Mutating a minibinder against a VOC domain-containing protein

The target is a VOC domain-containing protein from an unclassified Corynebacterium, or possibly one domain of it.

Target sequence: MTNLSISIGAINVLADNPTKLAGFWSEVTGGTTHPSHDDVYLAPDNPSGFAMFFRKSSTPLWTMAPSRTHVDLTVPYGQRESTVERLIDLGAQGLWSITDEHPHVQWTTMKDPEGNLFCIAEHPPVDTY

Starting binder: SVYENLTLQDVARVLYREGFSKNDIVYIMGSVDNILEDAESKGEDSFVLILYETDDKGDDWKITVVWRNGRFILDLEKL

Folding the sequences together gives this model.
Amino acid sequence: MTNLSISIGAINVLADNPTKLAGFWSEVTGGTTHPSHDDVYLAPDNPSGFAMFFRKSSTPLWTMAPSRTHVDLTVPYGQRESTVERLIDLGAQGLWSITDEHPHVQWTTMKDPEGNLFCIAEHPPVDTY
Amino acid sequence: SVYENLTLQDVARVLYREGFSKNDIVYIMGSVDNILEDAESKGEDSFVLILYETDDKGDDWKITVVWRNGRFILDLEKL
Repeated sequence: MTNLSISIGAINVLADNPTKLAGFWSEVTGGTTHPSHDDVYLAPDNPSGFAMFFRKSSTPLWTMAPSRTHVDLTVPYGQRESTVERLIDLGAQGLWSITDEHPHVQWTTMKDPEGNLFCIAEHPPVDTY
Repeated sequence: SVYENLTLQDVARVLYREGFSKNDIVYIMGSVDNILEDAESKGEDSFVLILYETDDKGDDWKITVVWRNGRFILDLEKL
């Protein structure tokens, strides 16, 4: 392992409506929104969290092909389904789940209110002697 | 291999069992859902999507997704 001090400063997201999208992600992460002109900075609520920065797009963003990158979020084991239900109530869309996999990870893939893909994952305990 | 009468959920499961990575599945299924939403917004009742992707073992695939009347056909052809 290298001894590098690198951290995620902010995940940057182009948005049609930065205020509305940042509001959704504020409910996901517990962070606090900070508007700046047409953009919104979302500060994390704890030192181990991450920031997001929602920037107003100058053009409509819909595309047929999704991004090759997505945010992959982890919740405590046993909490994936309830988290997904809560996020749907907040405006996300639940798309599919992989749960009949090897017990190391189970996840649901979702879209946020602007169609950005992200995952909610939980990690089942590994059986040991 | 050809899988018929699938839900969206079923398509994701088949891709996973065939050895596609999480990132590949997210991309493929994201494409399917985007096209489905577009087709539904236009009142279309069918579409065909063809993708070429490489699995975790380095094998290349032709992936054909057919949607018709609310169900999917998935045709996976290893190249």

All structures and binding effects described here are computed by a model rather than measured.

Round 1. Problem: With the starting binder as the parent sequence, what do the mutations R13→A, N34→R and E53→L do? Solution: Computed binding goes far down, so they are discarded. In the binder, N34 on helix 2 hydrogen-bonds to target K111 and the backbone of target T63 and M64, E53 on strand 2 pairs with target R68, and R13 makes only glancing contact. Losing those polar links may matter, but the variant cannot be placed reliably.

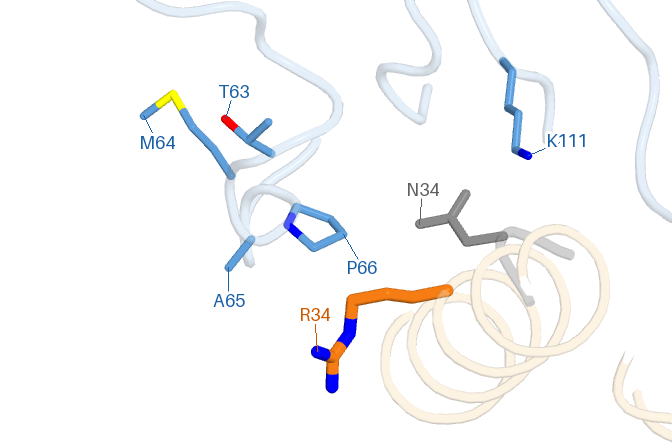
N34→R, with the old side chain in gray, the new one in orange, and target T63, M64, A65, P66 and K111 in blue. Only one of the repeated predictions is pictured each time, with dashes for its possible hydrogen bonds; only those that persist from model to model count as bonds in the text.

Round 2. Problem: How does the binder respond to K22→R, I25→G and E37→I, all on helix 2? Solution: The predicted loss is large, and the parent sequence stays. Its K22 and E37 form salt bridges with target D72 and K111, respectively, while its I25 grazes target W96. Isoleucine cannot replace a charge and glycine may loosen the helix, though no dependable complex emerges to confirm either explanation.

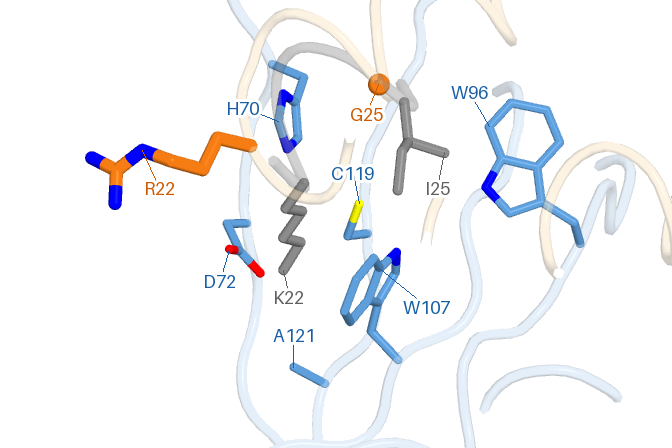
K22→R and I25→G near target D72, W96 and W107, with the variant laid onto the earlier design's pose.

Round 3. Problem: What follows from R13→K, S31→T and I35→Y? Solution: Computed binding goes up, making this the new parent sequence. On helix 1, binder K13 rests against target E101, where arginine only skimmed target I98 and D100. Binder Y35 keeps isoleucine's contact with target M64, and binder T31 remains peripheral. Elsewhere, binder D38 gains target M64 while binder D33 leaves target L95. No single mutation can be credited.

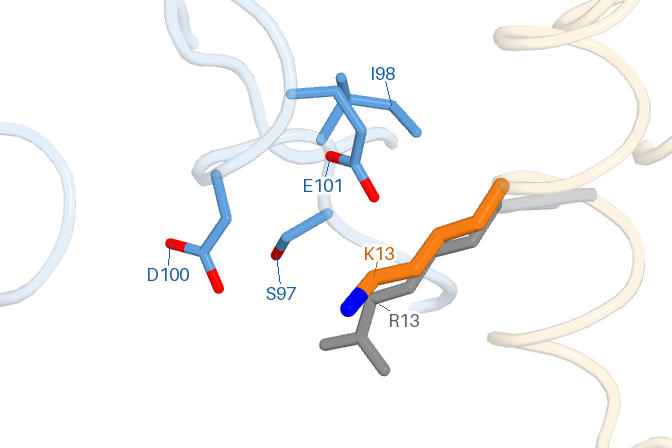
R13→K beside target S97, I98, D100 and E101.

Round 4. Problem: What is the effect of Q9→I, Y35→L and E37→D? Solution: The predicted effect is strongly negative, and none is kept. On helix 1, binder I9 still meets target W96 but lacks glutamine's hydrogen bond to the target S97 backbone. Binder L35 and D37 retain their partners, while binder E53 loses its salt bridge to target R68. The missing polar links plausibly contribute.

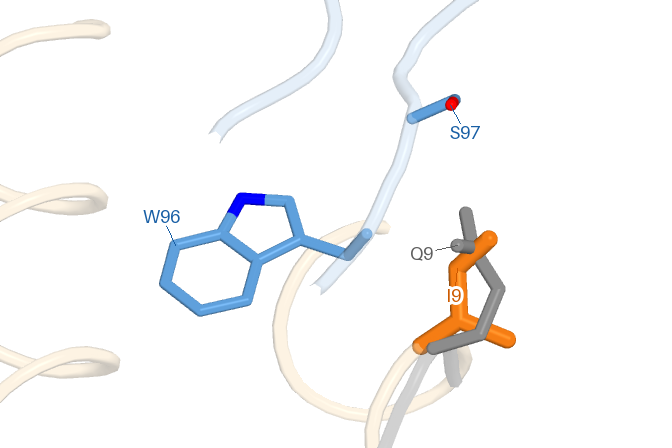
Q9→I beside target W96 and S97.

Round 5. Problem: What happens with Y35→E alone? Solution: Computed binding drops sharply, so tyrosine stays. Glutamate finds no lasting partner in place of target M64. Binder N34 and D38 also stop packing against that methionine, and N34 loses its hydrogen bond to the target T63 backbone. A charge seems poorly suited to the nonpolar side chain presented by this target loop.

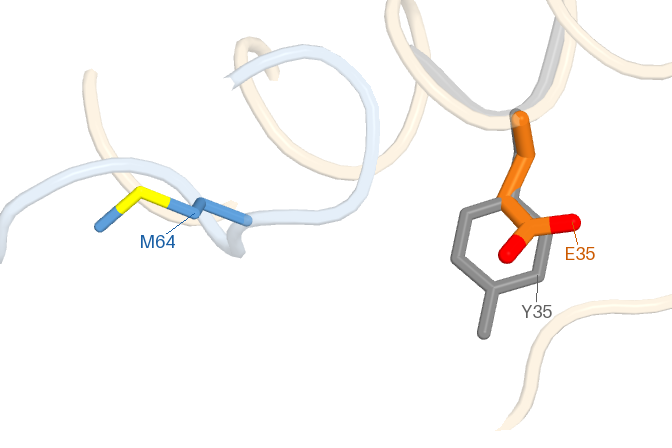
Y35→E next to target M64.

Round 6. Problem: How do R17→K, V26→M and N34→L fare together? Solution: They bring a large predicted loss and are dropped. Binder M26 keeps valine's contacts and adds target W96 and C119, while binder K17 remains marginal. Binder L34 lies against target M64, A65 and P66 but cannot make asparagine's hydrogen bonds. Target R68 also loses binder Y27 and E53. Added nonpolar contact apparently fails to make up for these losses.

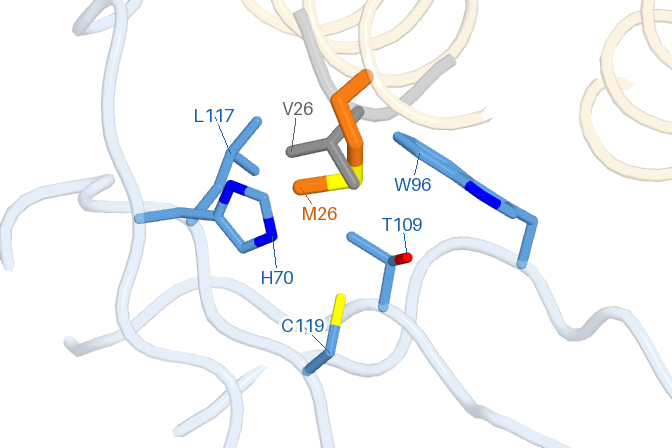
V26→M among target H70, W96, T109, L117 and C119.

Round 7. Problem: Where do A12→M, K13→R and K22→A take computed binding? Solution: It goes far down, leaving the parent sequence unchanged. Binder A12 sits against target W96, where methionine may be too bulky, and alanine at binder position 22 cannot pair with target D72. Both explanations are tentative because the variant's placement is uncertain.

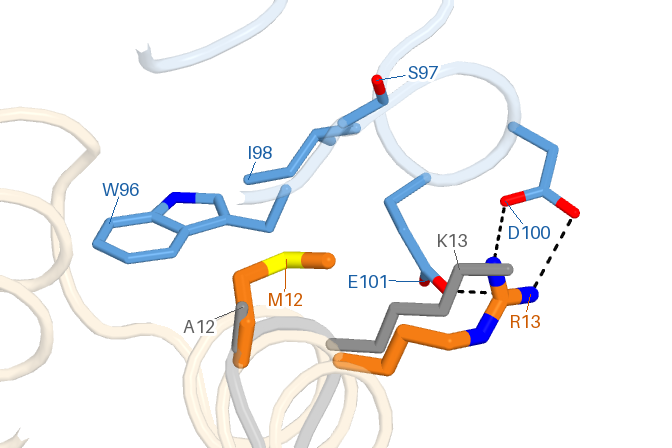
A12→M and K13→R near target W96, I98, D100 and E101.

Round 8. Problem: What comes of K22→M, V26→H and G30→I? Solution: A large predicted loss rules out the set. Methionine removes the charge facing target D72, and histidine replaces a compact valine beside target H70, T109 and L117. Binder G30 lies just within reach of target P66, W96 and L117, so isoleucine might crowd them. Without a trustworthy bound structure, these remain inferences.

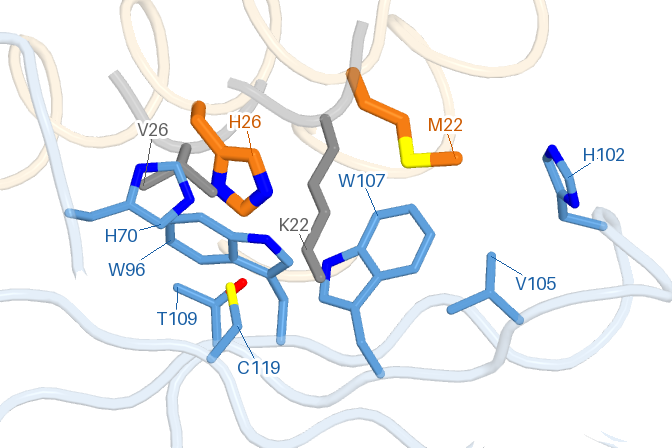
V26→H and K22→M near target H70, W96, W107, T109 and C119.

Round 9. Problem: What does K22→G do by itself? Solution: Computed binding goes down, and lysine is retained. Glycine gives up the salt bridge to target D72 and the packing against target W107 and C119. Binder E53 also loses target R68, although binder D33 gains target Q93 and L95. Lysine probably fits because it offers both a charged tip and a nonpolar stem.

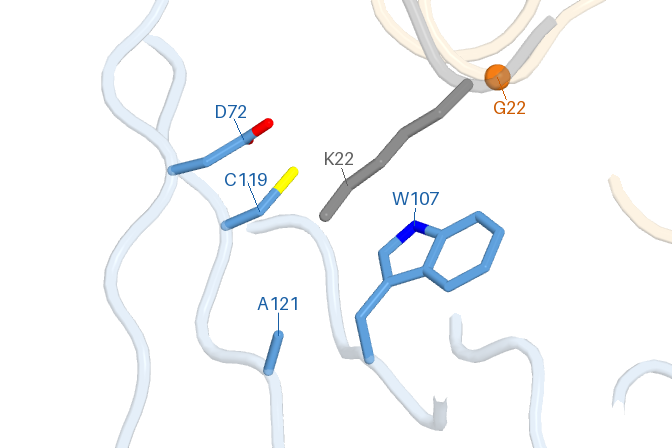
K22→G beside target D72, W107, C119 and A121.

Round 10. Problem: How does E37→D fare on its own? Solution: The predicted effect is about neutral, and the parent sequence keeps E37. Either acid forms a salt bridge with target K111, suggesting that exact length matters little. The loss in round 4 therefore more likely involves its other mutations.

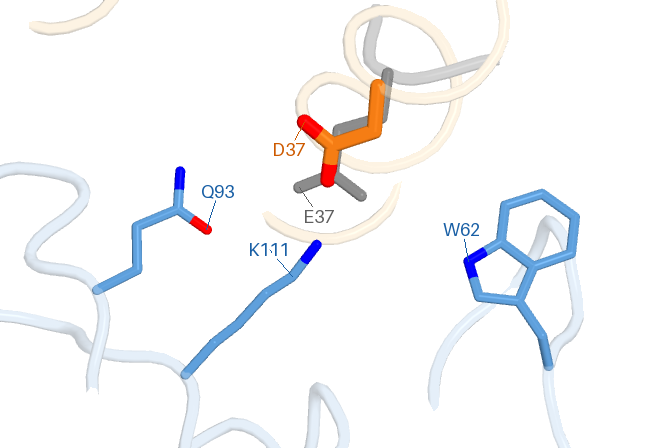
E37→D near target W62, Q93 and K111.

Round 11. Problem: What results from Y27→A on helix 2? Solution: Computed binding falls steeply, so the mutation is set aside. The binder's tyrosine lies against target P66 and R68, and with alanine the model finds no convincing arrangement. The broad ring appears to anchor the helix to this target loop.

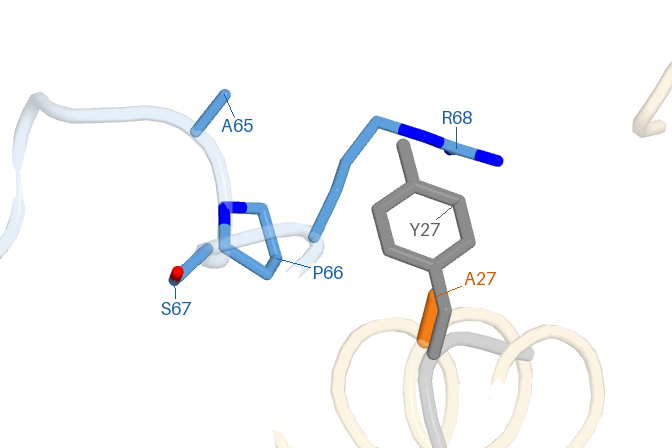
Y27→A beside target A65, P66, S67 and R68.

Round 12. Problem: What is predicted for Q9→N, Y16→K and D38→I? Solution: The predicted loss is large, and all are rejected. Binder N9 and I38 preserve their predecessors' contacts. On helix 1, binder K16 still reaches target I98 and E101 but loses tyrosine's contacts with target H102 and W107. Lost aromatic packing is a plausible cause, though it is not tested alone.

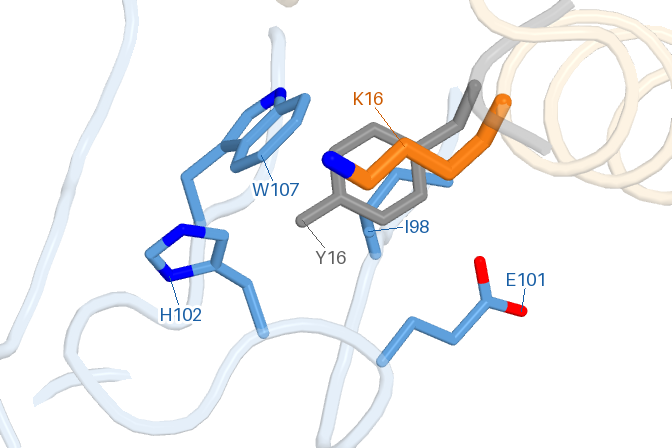
Y16→K among target I98, E101, H102 and W107.

Round 13. Problem: Does N23→E on helix 2 change computed binding? Solution: It goes down, and asparagine stays. Both side chains only brush target H70, so the contacts do not explain the result.

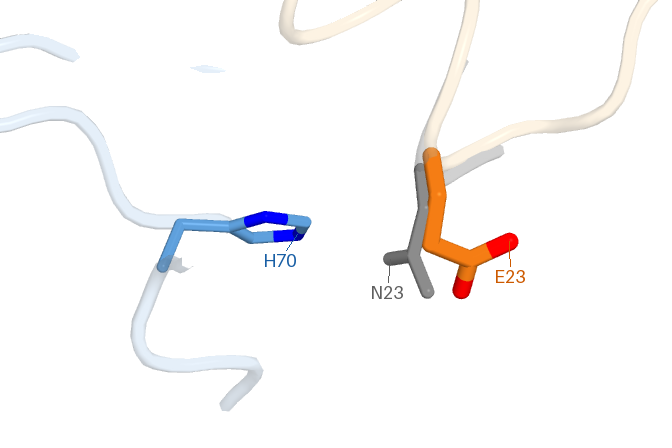
N23→E next to target H70.

Round 14. Problem: What do E18→Q, D33→H and L51→M do together? Solution: They give a predicted gain and enter the parent sequence. On helix 2, binder H33 exchanges aspartate's salt bridge with target K111 for a hydrogen bond, and its ring settles against target L95 and K111. That blend of polarity and packing may suit the site. Binder positions 18 and 51 have no persistent target contact before or after, but could contribute indirectly.

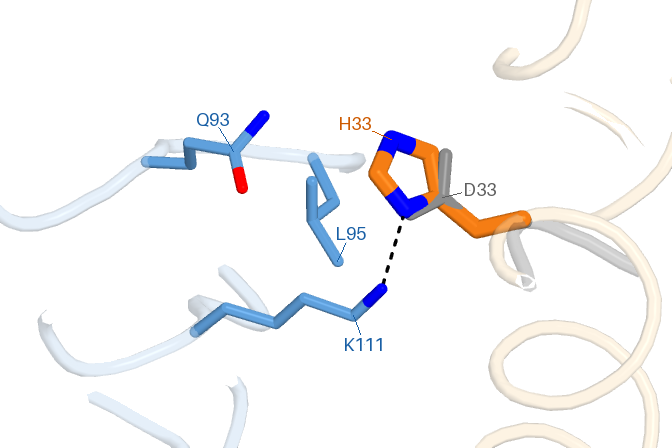
D33→H beside target Q93, L95 and K111.

Round 15. Problem: How does the binder respond to Y27→Q? Solution: The predicted effect is negative, so Y27 remains. Glutamine keeps contact with target R68 and hydrogen-bonds to the target S67 backbone, but loses target P66. The salt bridge from binder E53 to target R68 also disappears. Together with round 11, this suggests that glutamine replaces only part of what the ring supplies.

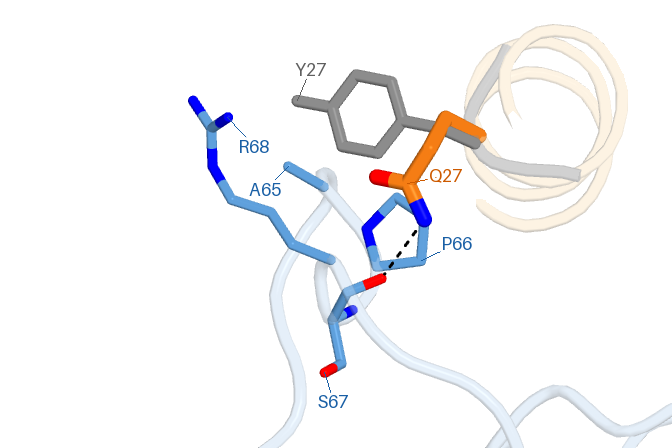
Y27→Q near target A65, P66, S67 and R68.

Round 16. Problem: What happens with Y16→H, H33→I and N34→W? Solution: Computed binding goes down, and the parent sequence stands. Binder H16 adds a hydrogen bond to target H102, and binder I33 touches target L95 and W96. Binder W34 bonds to the backbone of target W62 instead of T63 and M64. Both hydrogen bonds to target K111 vanish, and binder Y27, Y35 and D38 lose packing against the target loop, perhaps displaced by the bulky tryptophan.

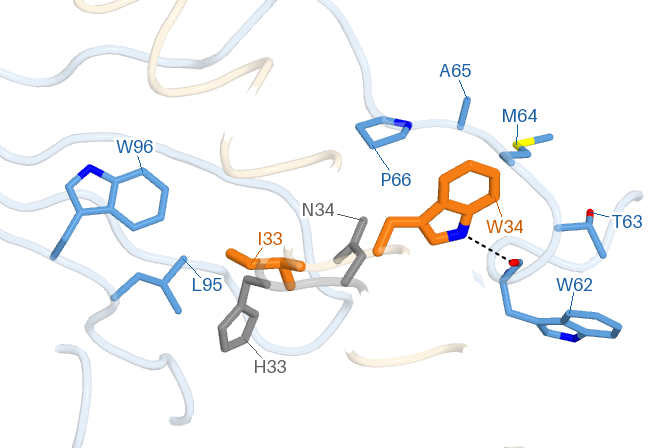
N34→W and H33→I near target W62, T63, M64, P66, L95 and W96.

Round 17. Problem: What is the effect of M29→A on helix 2? Solution: The result is a predicted gain, and alanine is kept. Like methionine, it contacts target W96, and now binder L8 and I25 pack there too. The smaller side chain seems to let its neighbors close around the tryptophan.

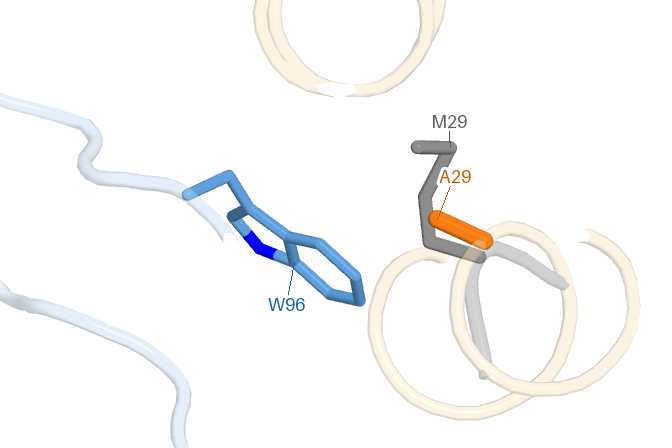
M29→A next to target W96.

The best design comes from round 17, with computed binding far above the start. It carries R13→K, E18→Q, M29→A, S31→T, D33→H, I35→Y and L51→M.

Final binder: SVYENLTLQDVAKVLYRQGFSKNDIVYIAGTVHNYLEDAESKGEDSFVLIMYETDDKGDDWKITVVWRNGRFILDLEKL

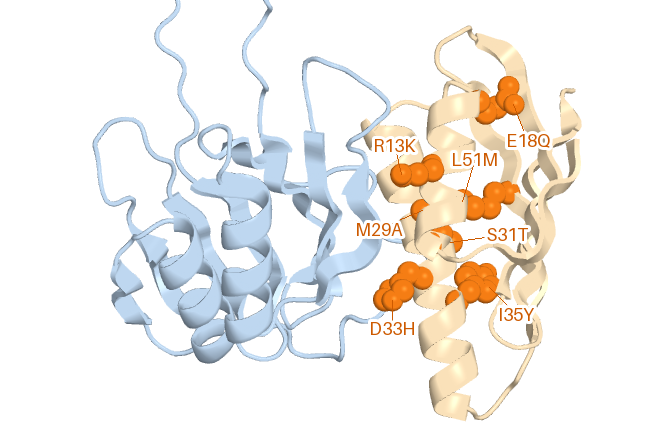
The final complex, with the target in pale blue, the binder in pale orange, and side chains that differ from the start as orange spheres.

The predictions favor a close fit around target W96, built from binder L8, Q9, A12, I25 and a small residue at position 29. They also favor binder Y27 against target P66 and R68, an uncharged packing residue such as binder Y35 against target M64, and binder K22 between target D72 and W107. Single mutations support the choices at positions 22, 27, 29 and 35, and either acid at binder position 37 serves target K111.

Combined mutations suggest, less firmly, that the binder should keep an aromatic ring at 16, compact residues at 26 and 30, histidine at 33, asparagine at 34 for hydrogen bonds to the target loop's backbone, and E53 opposite target R68. The predictions disfavor glutamate at binder positions 23 and 35, removing the charge at 22 or the ring at 27, and trading established hydrogen bonds for extra bulk.